Researcher: The target is a cupin type-2 domain-containing protein from Verrucomicrobiota, with this sequence: MKSLTGLAGFIAVLPMLSAQTPNPSTPPAAKLTSAVYEWDKMEPKPIPNGMRRALFDGPTTTLDQLHCHITTLNPGERSGEPRKHLQEEVIIIKDGTVEVNYDGHTQSAGAGSVIFFAAGATTFLRNPGKEPATYTVIYYYTPLTPKK

The starting design is a 93-residue minibinder: GVKIIKEEGKGTVVFLLASGNEVTLTLAKFQSPKVLVAKFVEKDGDDPETFVAELDKKTLDAKFYEFDDSSDDEIDLDESVKKEIKEAMLMLS

Predicted starting complex, target first:
Amino acid sequence: MKSLTGLAGFIAVLPMLSAQTPNPSTPPAAKLTSAVYEWDKMEPKPIPNGMRRALFDGPTTTLDQLHCHITTLNPGERSGEPRKHLQEEVIIIKDGTVEVNYDGHTQSAGAGSVIFFAAGATTFLRNPGKEPATYTVIYYYTPLTPKK
Amino acid sequence: GVKIIKEEGKGTVVFLLASGNEVTLTLAKFQSPKVLVAKFVEKDGDDPETFVAELDKKTLDAKFYEFDDSSDDEIDLDESVKKEIKEAMLMLS
């Protein structure tokens, strides 16, 4: 069942495939390790439309890149321009309510809501309220993520 | 060179660049580093491009990156455009 003896010619090619040189131009980025990121130890930094808490960004065993930050979006502000994002994205609302825009659709999402943006969606968030909205942004890239 | 053609309040200033292009710069609520939202319109263009511009007044380094909470990417601007926008940013200081 596991034997592929009928493919002996393909097996002989295996050593030549292993001789391919690695890409020497860039060393691999350090792999993310398991950790707890405590809310009270995060340092919020200003951005034009609110505040951002950077958490982590790097490769994992299975992902080319896993990114996480927390955004506090000021009243009336947008997360950015509507843009097509090639990577998949998850957003989790901690505080406040946001307008979620994706591919011409609009939905409201309050605290506790979970948002998933499929690869290739054109997306942005807006805070239509009078209070700040806080949410976690997670996105990731795999070898299957569409290229620019 | 670069000149102010309109002031819209709330820290928003419209510049006419030497190229004939326009850039609108809006001051962010927080001021360190100097961070602005820029809206750039090519001469005879009708599609503005909005991005974030940061200027380090001490080193005179400028960074231009997407106005997009799901991206850390720098934007693809011609070097001549970057230079003109930097001149406009310096006029605000």

How does it sit on the target?

Modeller: Every structure and effect here comes from a model's prediction of the interface, not from measurement. A largely acidic binder loop makes most of the contacts. Its F67 rests against target N49 and G80, while its D68, D69 and S70 hydrogen bond to target residues including H69, T71, H85 and E89. Binder D72 and D73 form salt bridges with target R52 and K148, respectively. Elsewhere, binder A28, V35, V37 and V52 gather around target P48, and binder T50 and E66 lie by target R83.

Researcher: What happens with E66D, in the binder's sixth strand?

Modeller: It comes out far behind the starting design in the prediction. Binder E66 lies against target R83, and aspartate keeps the charge while shortening the reach by one carbon. The variant has no reliable placement, so its contacts cannot explain the loss.

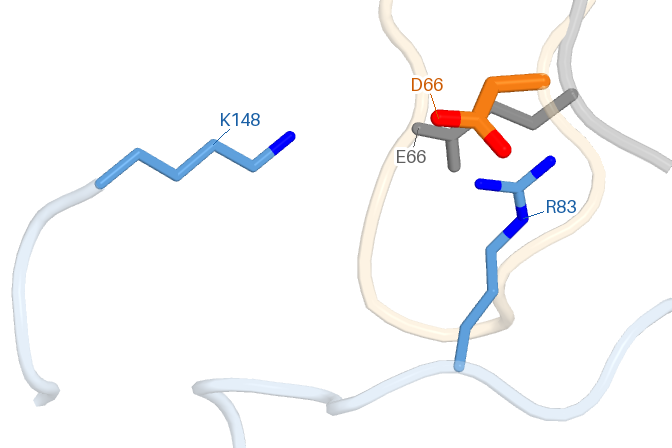
Binder E66D overlaid on the earlier pose, with the old side chain gray, the new one orange, and target R83 and K148 blue. In every panel, a dashed line is a polar contact in that particular model; the text counts only contacts that most of the models share.

Researcher: And F67K, in the binder's acidic loop?

Modeller: Predicted affinity decreases sharply. Binder F67 lays its ring against target N49 and G80 and shares a backbone hydrogen bond with target E81. With lysine, the model cannot settle on a pose. Glycine leaves the backbone exposed, and a flat ring probably covers that surface better than a flexible, charged chain.

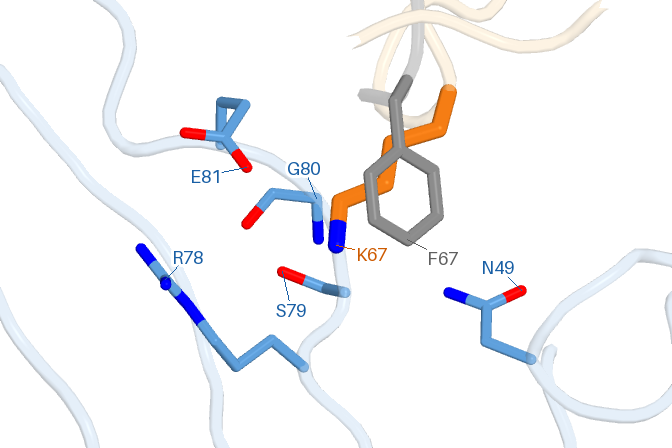
Binder F67K overlaid on the earlier pose, with target N49, R78, S79, G80 and E81.

Researcher: What about reversing a charge in that loop with D69R?

Modeller: That is predicted to impair binding severely. Binder D69 hydrogen bonds to target H69 and T71, and its backbone pairs with that of target S79. The variant gives no trustworthy arrangement. Arginine is much longer and donates hydrogen bonds where aspartate accepts them, so it plausibly fits this polar site poorly.

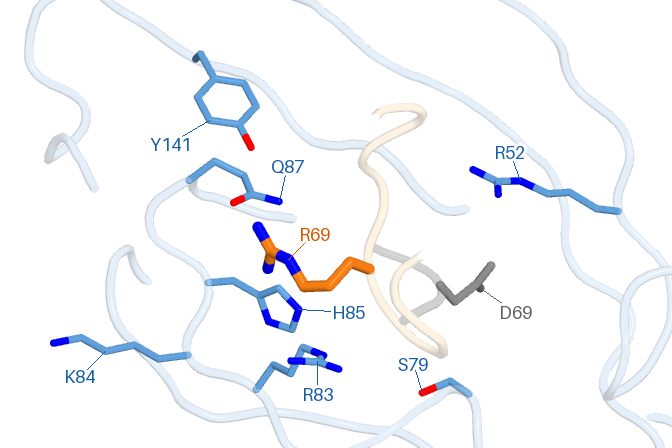
Binder D69R overlaid on the earlier pose, with target residues including R52, S79, R83 and H85.

Researcher: How does S71L fare, further along the loop?

Modeller: It is far less likely to bind, by the model. Binder S71 only grazes target Y139, yet with leucine the docking becomes uncertain. So faint a contact explains little, though the loop may need a small or polar residue here.

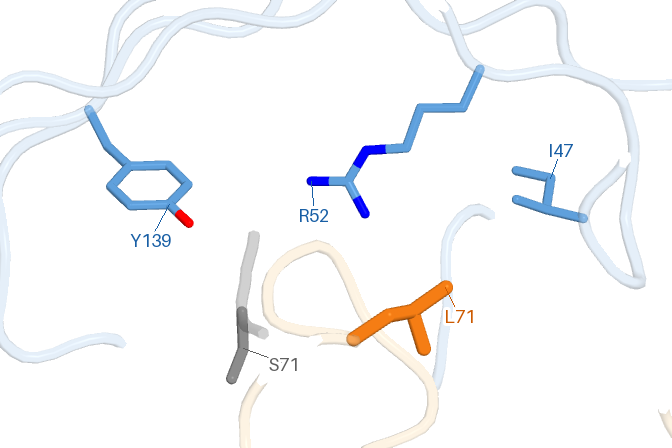
Binder S71L overlaid on the earlier pose, with target I47, R52 and Y139.

Researcher: What does F67Y do?

Modeller: It is predicted to diminish binding greatly. Tyrosine retains the ring that meets target N49 and G80, but the model finds no convincing pose. The added hydroxyl may be hard to accommodate, which suggests that being aromatic is not enough.

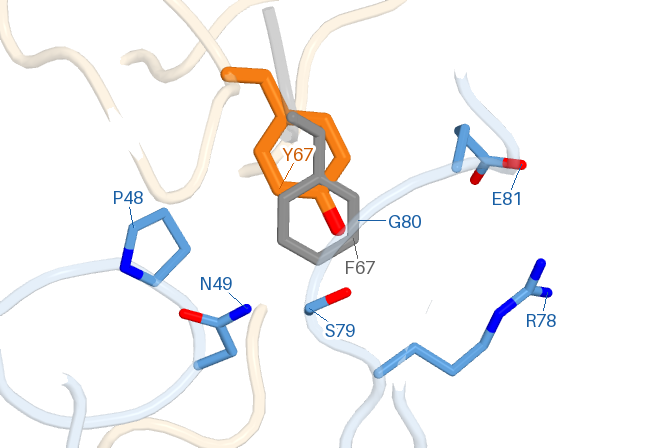
Binder F67Y, with target residues including P48, N49, G80 and E81.

Researcher: And F67R at the same position?

Modeller: This trial falls far behind in the prediction, without a dependable pose. Arginine has a flat end, but a charged one. All three replacements are more polar than phenylalanine, so I infer that the surface at target N49 and G80 prefers a nonpolar ring.

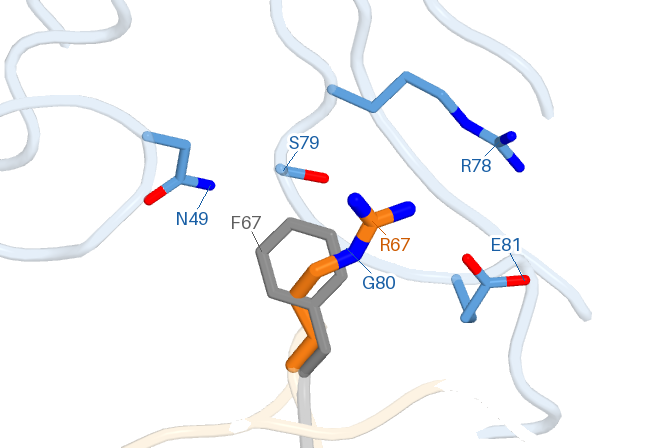
Binder F67R overlaid on the earlier pose, with target N49, R78, S79, G80 and E81.

Researcher: What comes of D72S, which removes a charge from the loop?

Modeller: Predicted affinity decreases steeply. Binder D72 forms a salt bridge with target R52, although it also sits near the negative target D57. The serine variant cannot be placed with confidence. Losing the bridge probably costs more than easing the repulsion returns.

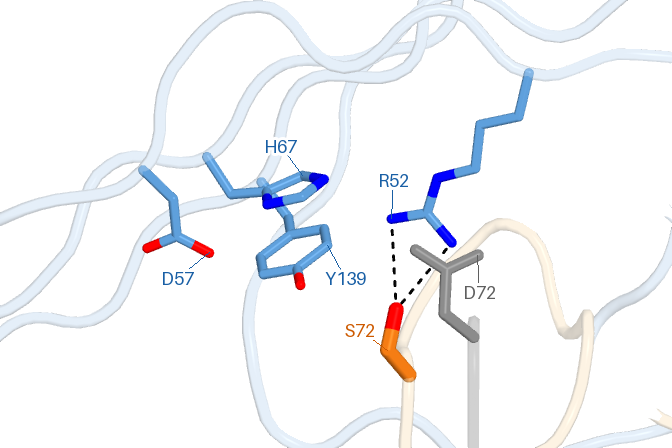
Binder D72S, with target R52, D57, H67 and Y139.

Researcher: The binder has its own P48, in its fifth strand. What does P48T do?

Modeller: It is predicted to boost binding greatly, and the variant becomes the incumbent. Neither proline nor threonine here keeps a steady contact with the target, but the pose moves. Binder S32, V37 and K39 gain contacts with target P46, I47 and P48, respectively. Binder A28 and V35 leave target P48, and binder D73 loses its bridge to target K148.

The effect looks indirect. Proline lacks the backbone NH that strands use for pairing, whereas threonine suits strands well, so the mutation may help the sheet present a better face.

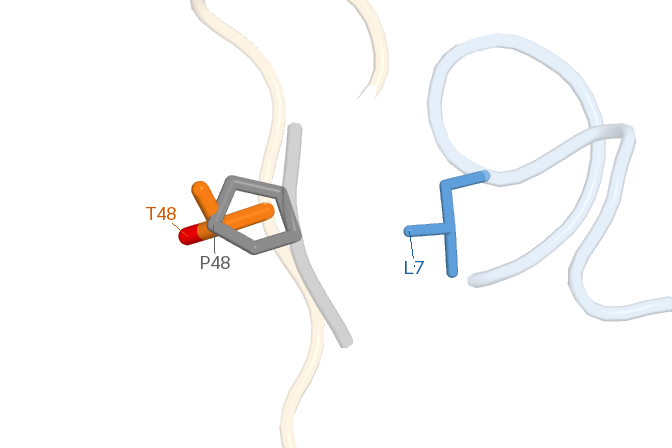
Binder P48T, with the old binder overlaid on the new pose and target L7 drawn.

Researcher: With P48T carried forward, how does F67R do?

Modeller: By the model, it is much less likely to bind than the incumbent. Binder F67 still covers target N49 and G80 in the shifted pose, and arginine again leaves the placement unresolved. The preference for phenylalanine appears to survive the shift.

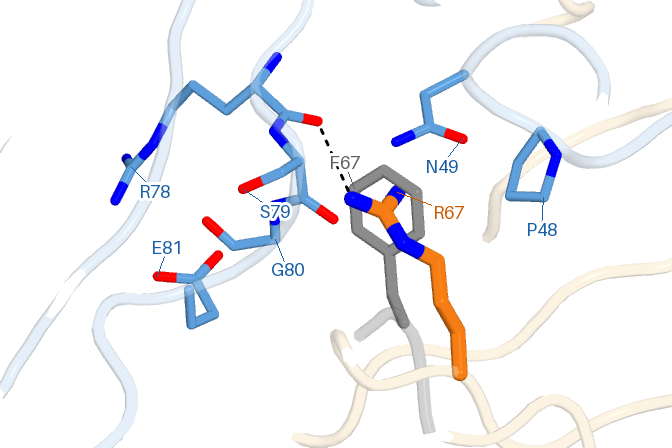
Binder F67R, with target residues including P48, N49, G80 and E81.

Researcher: What about V52W, in the binder's fifth strand?

Modeller: It comes out ahead in the prediction, making P48T/V52W the incumbent. Valine touches target P48, while tryptophan spans both target I47 and P48. Its broad ring plausibly buries more of this nonpolar patch. The pose also adjusts: binder A28 returns to target P48, binder V37 reaches target P46, and binder E42 meets target M16, while binder D72 gives up a hydrogen bond to target H67.

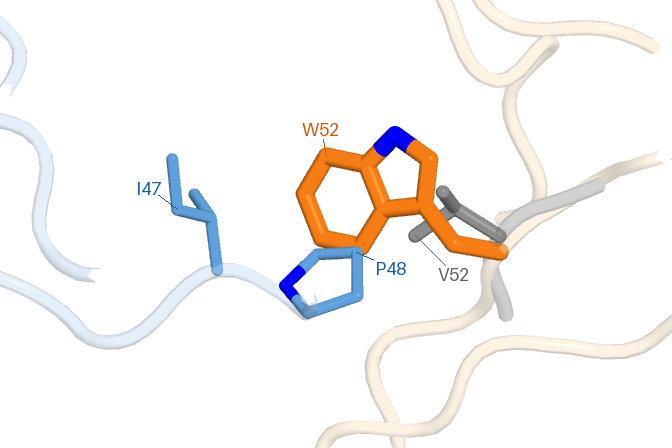
Binder V52W, with target I47 and P48.

Researcher: How does F67Y fare on this background?

Modeller: Predicted affinity decreases. Tyrosine keeps phenylalanine's contacts with target P48, N49 and G80, and the backbone bond to target E81, so the local contacts do not explain the drop. Elsewhere, binder E54 gains a salt bridge with target K45, but binder E42 and D44 leave target M16, and binder E42 loses a hydrogen bond to the backbone of target L17.

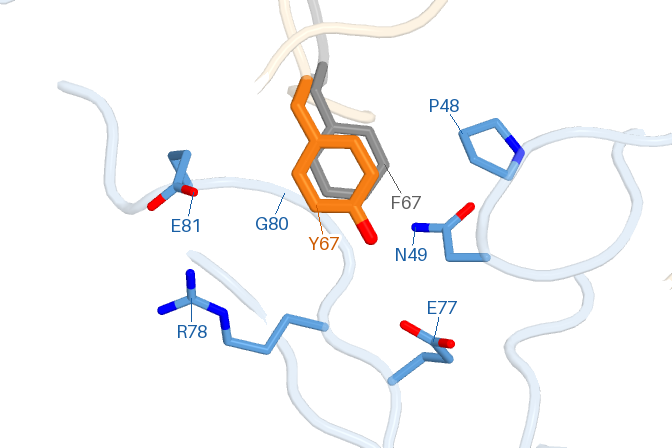
Binder F67Y, with target P48, N49, E77, R78, G80 and E81.

Researcher: And E74F, in the binder's loop?

Modeller: The mutation is predicted to impair binding heavily. Binder E74 only brushes target P22, and with phenylalanine no clear pose emerges. The contacts offer no real explanation, although trading a charge for a bulky ring could alter the loop's shape.

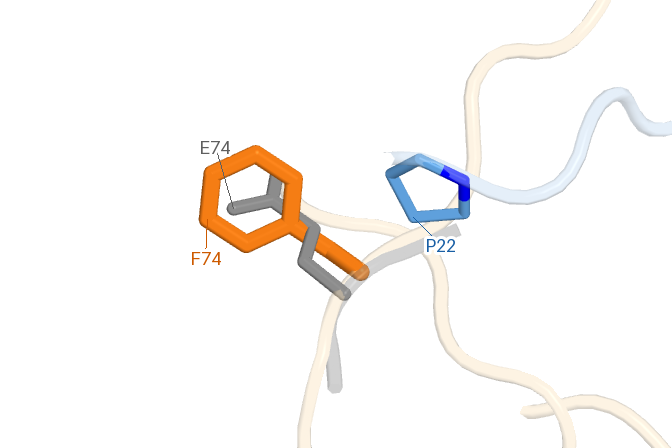
Binder E74F overlaid on the earlier pose, with target P22.

Researcher: What does I85V do, in the binder's helix?

Modeller: Predicted binding is about the same, so the incumbent stays. Neither side chain has a lasting contact with the target. The pose shifts, bringing binder E66 against target R83 and costing binder E42 and D44 their contacts with target M16. Trimming one carbon here seems tolerated.

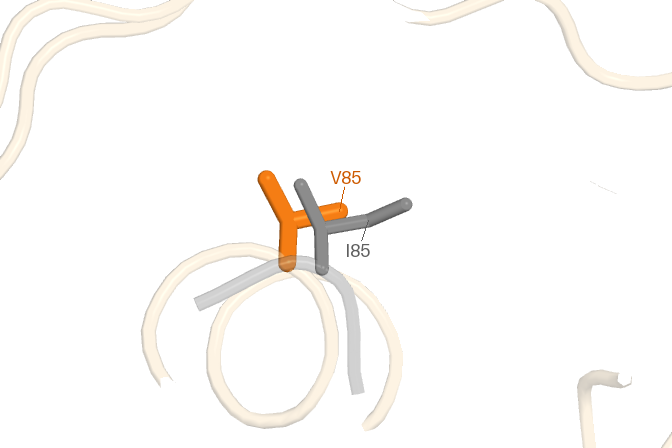
Binder I85V, with no target residue near enough to draw.

Researcher: How about A38I, in the binder's fourth strand?

Modeller: It comes out roughly level in the prediction and is not kept. Alanine just skims target P48, and isoleucine makes no steady contact, so the extra bulk adds nothing directly. Binder F30 gains target P46, while binder E42 loses its hydrogen bond to target L17 and binder D72 leaves target H67.

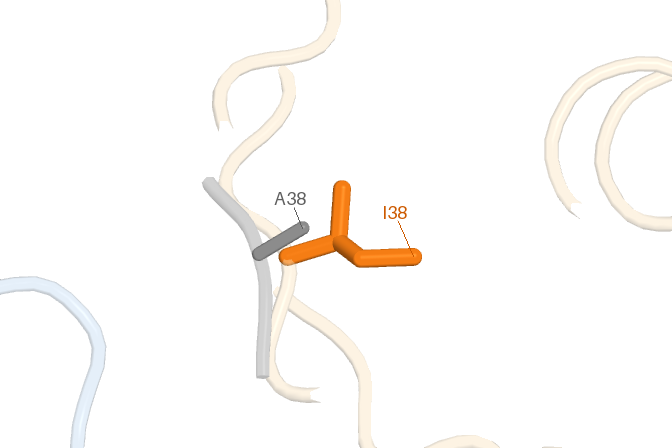
Binder A38I, with no target residue within drawing range.

Researcher: And A38E?

Modeller: That variant is less likely to bind, by the model. Glutamate finds no steady partner on the target, and the pose moves. Binder V37 loses target P46 and I47, which binder A28 picks up, and binder F30 trades target M51 for target P46. Since isoleucine is tolerated, charge is a likelier cause than size.

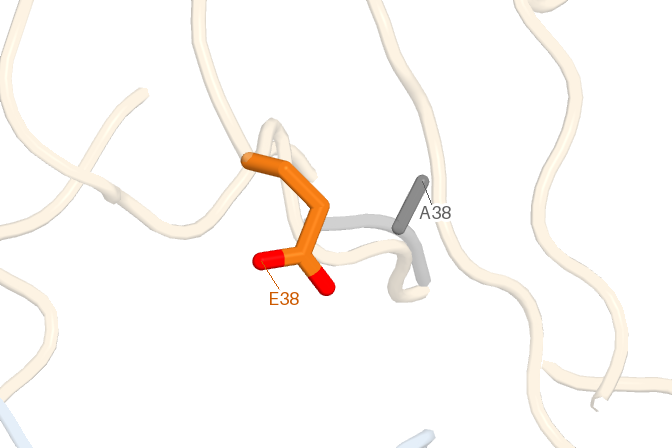
Binder A38E, with the old binder overlaid on the new pose and no target residue near enough to draw.

Researcher: Back in the loop, what does I75V do?

Modeller: Predicted affinity hardly changes, and the incumbent remains P48T/V52W. Binder I75 has glancing contacts with target A19 and Q20, which the shorter valine does not hold. The pose shifts and binder E42 and D44 again leave target M16, suggesting that those contacts are dispensable.

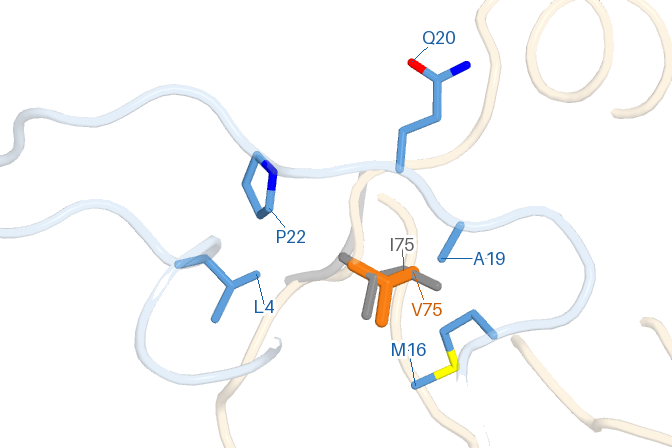
Binder I75V, with target L4, M16, A19, Q20 and P22.

Researcher: What happens when E66D is made on this incumbent?

Modeller: Here it is predicted to improve binding, and it is carried forward. In the incumbent, binder E66 makes only faint contact with target P15 and R83, whereas aspartate forms a salt bridge with that arginine. Binder E42 loses its contact with target M16 and its hydrogen bond to target L17, and binder D72 leaves target H67.

The same mutation falls far behind on the starting design. The pose changes accompanying P48T/V52W may put the shorter acid where it can pair with target R83, though these trials do not show which mutation enables that.

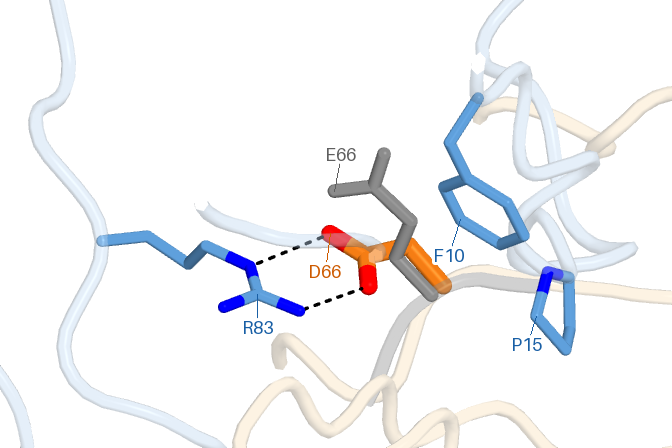
Binder E66D, with target F10, P15 and R83.

Researcher: What about D73M, in the loop?

Modeller: It comes out far behind in the prediction. Binder D73 has no persistent target contact in the incumbent, yet methionine leaves the model unsure where the binder sits. Contacts do not account for this. The aspartate may support the loop's shape or its overall negative charge.

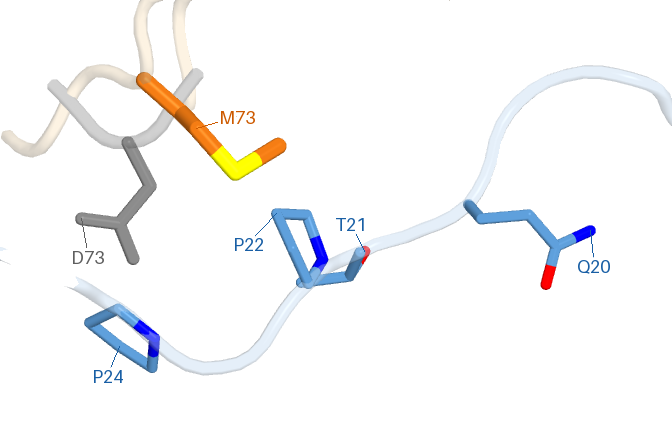
Binder D73M overlaid on the earlier pose, with target Q20, T21, P22 and P24.

Researcher: Which design is best overall?

Modeller: P48T/V52W/E66D, which comes out far ahead of the start in the prediction and has a confidently modelled interface. Its sequence is: GVKIIKEEGKGTVVFLLASGNEVTLTLAKFQSPKVLVAKFVEKDGDDTETFWAELDKKTLDAKFYDFDDSSDDEIDLDESVKKEIKEAMLMLS

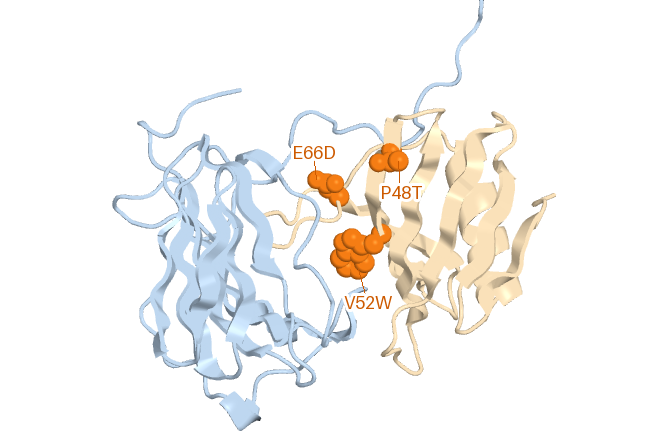
The whole final complex, with the target pale blue, the binder pale orange and the side chains of P48T/V52W/E66D as orange spheres.

Researcher: So what does this target want from a binder?

Modeller: The predictions favor nonpolar cover for target P46, I47 and P48, supplied by binder V37 and a large aromatic at binder position 52. Next to that, they favor phenylalanine at binder position 67, over target N49 and G80. Threonine is preferred to proline at binder position 48, probably for the strand's sake.

On the polar side, they favor short acids. Binder D66 pairs with target R83, a benefit seen only with P48T/V52W present. Binder D69 and D72 pair with target R52, and the former also hydrogen bonds to target H69 and T71. Binder D68 and S70 add hydrogen bonds to target H85 and E89, though no trial tests them.

The predictions argue against polar or charged replacements for binder F67, arginine at binder position 69, serine at 72 and glutamate at 38. They also disfavor bulky nonpolar residues at binder loop positions 71, 73 and 74, even where the existing side chain scarcely meets the target.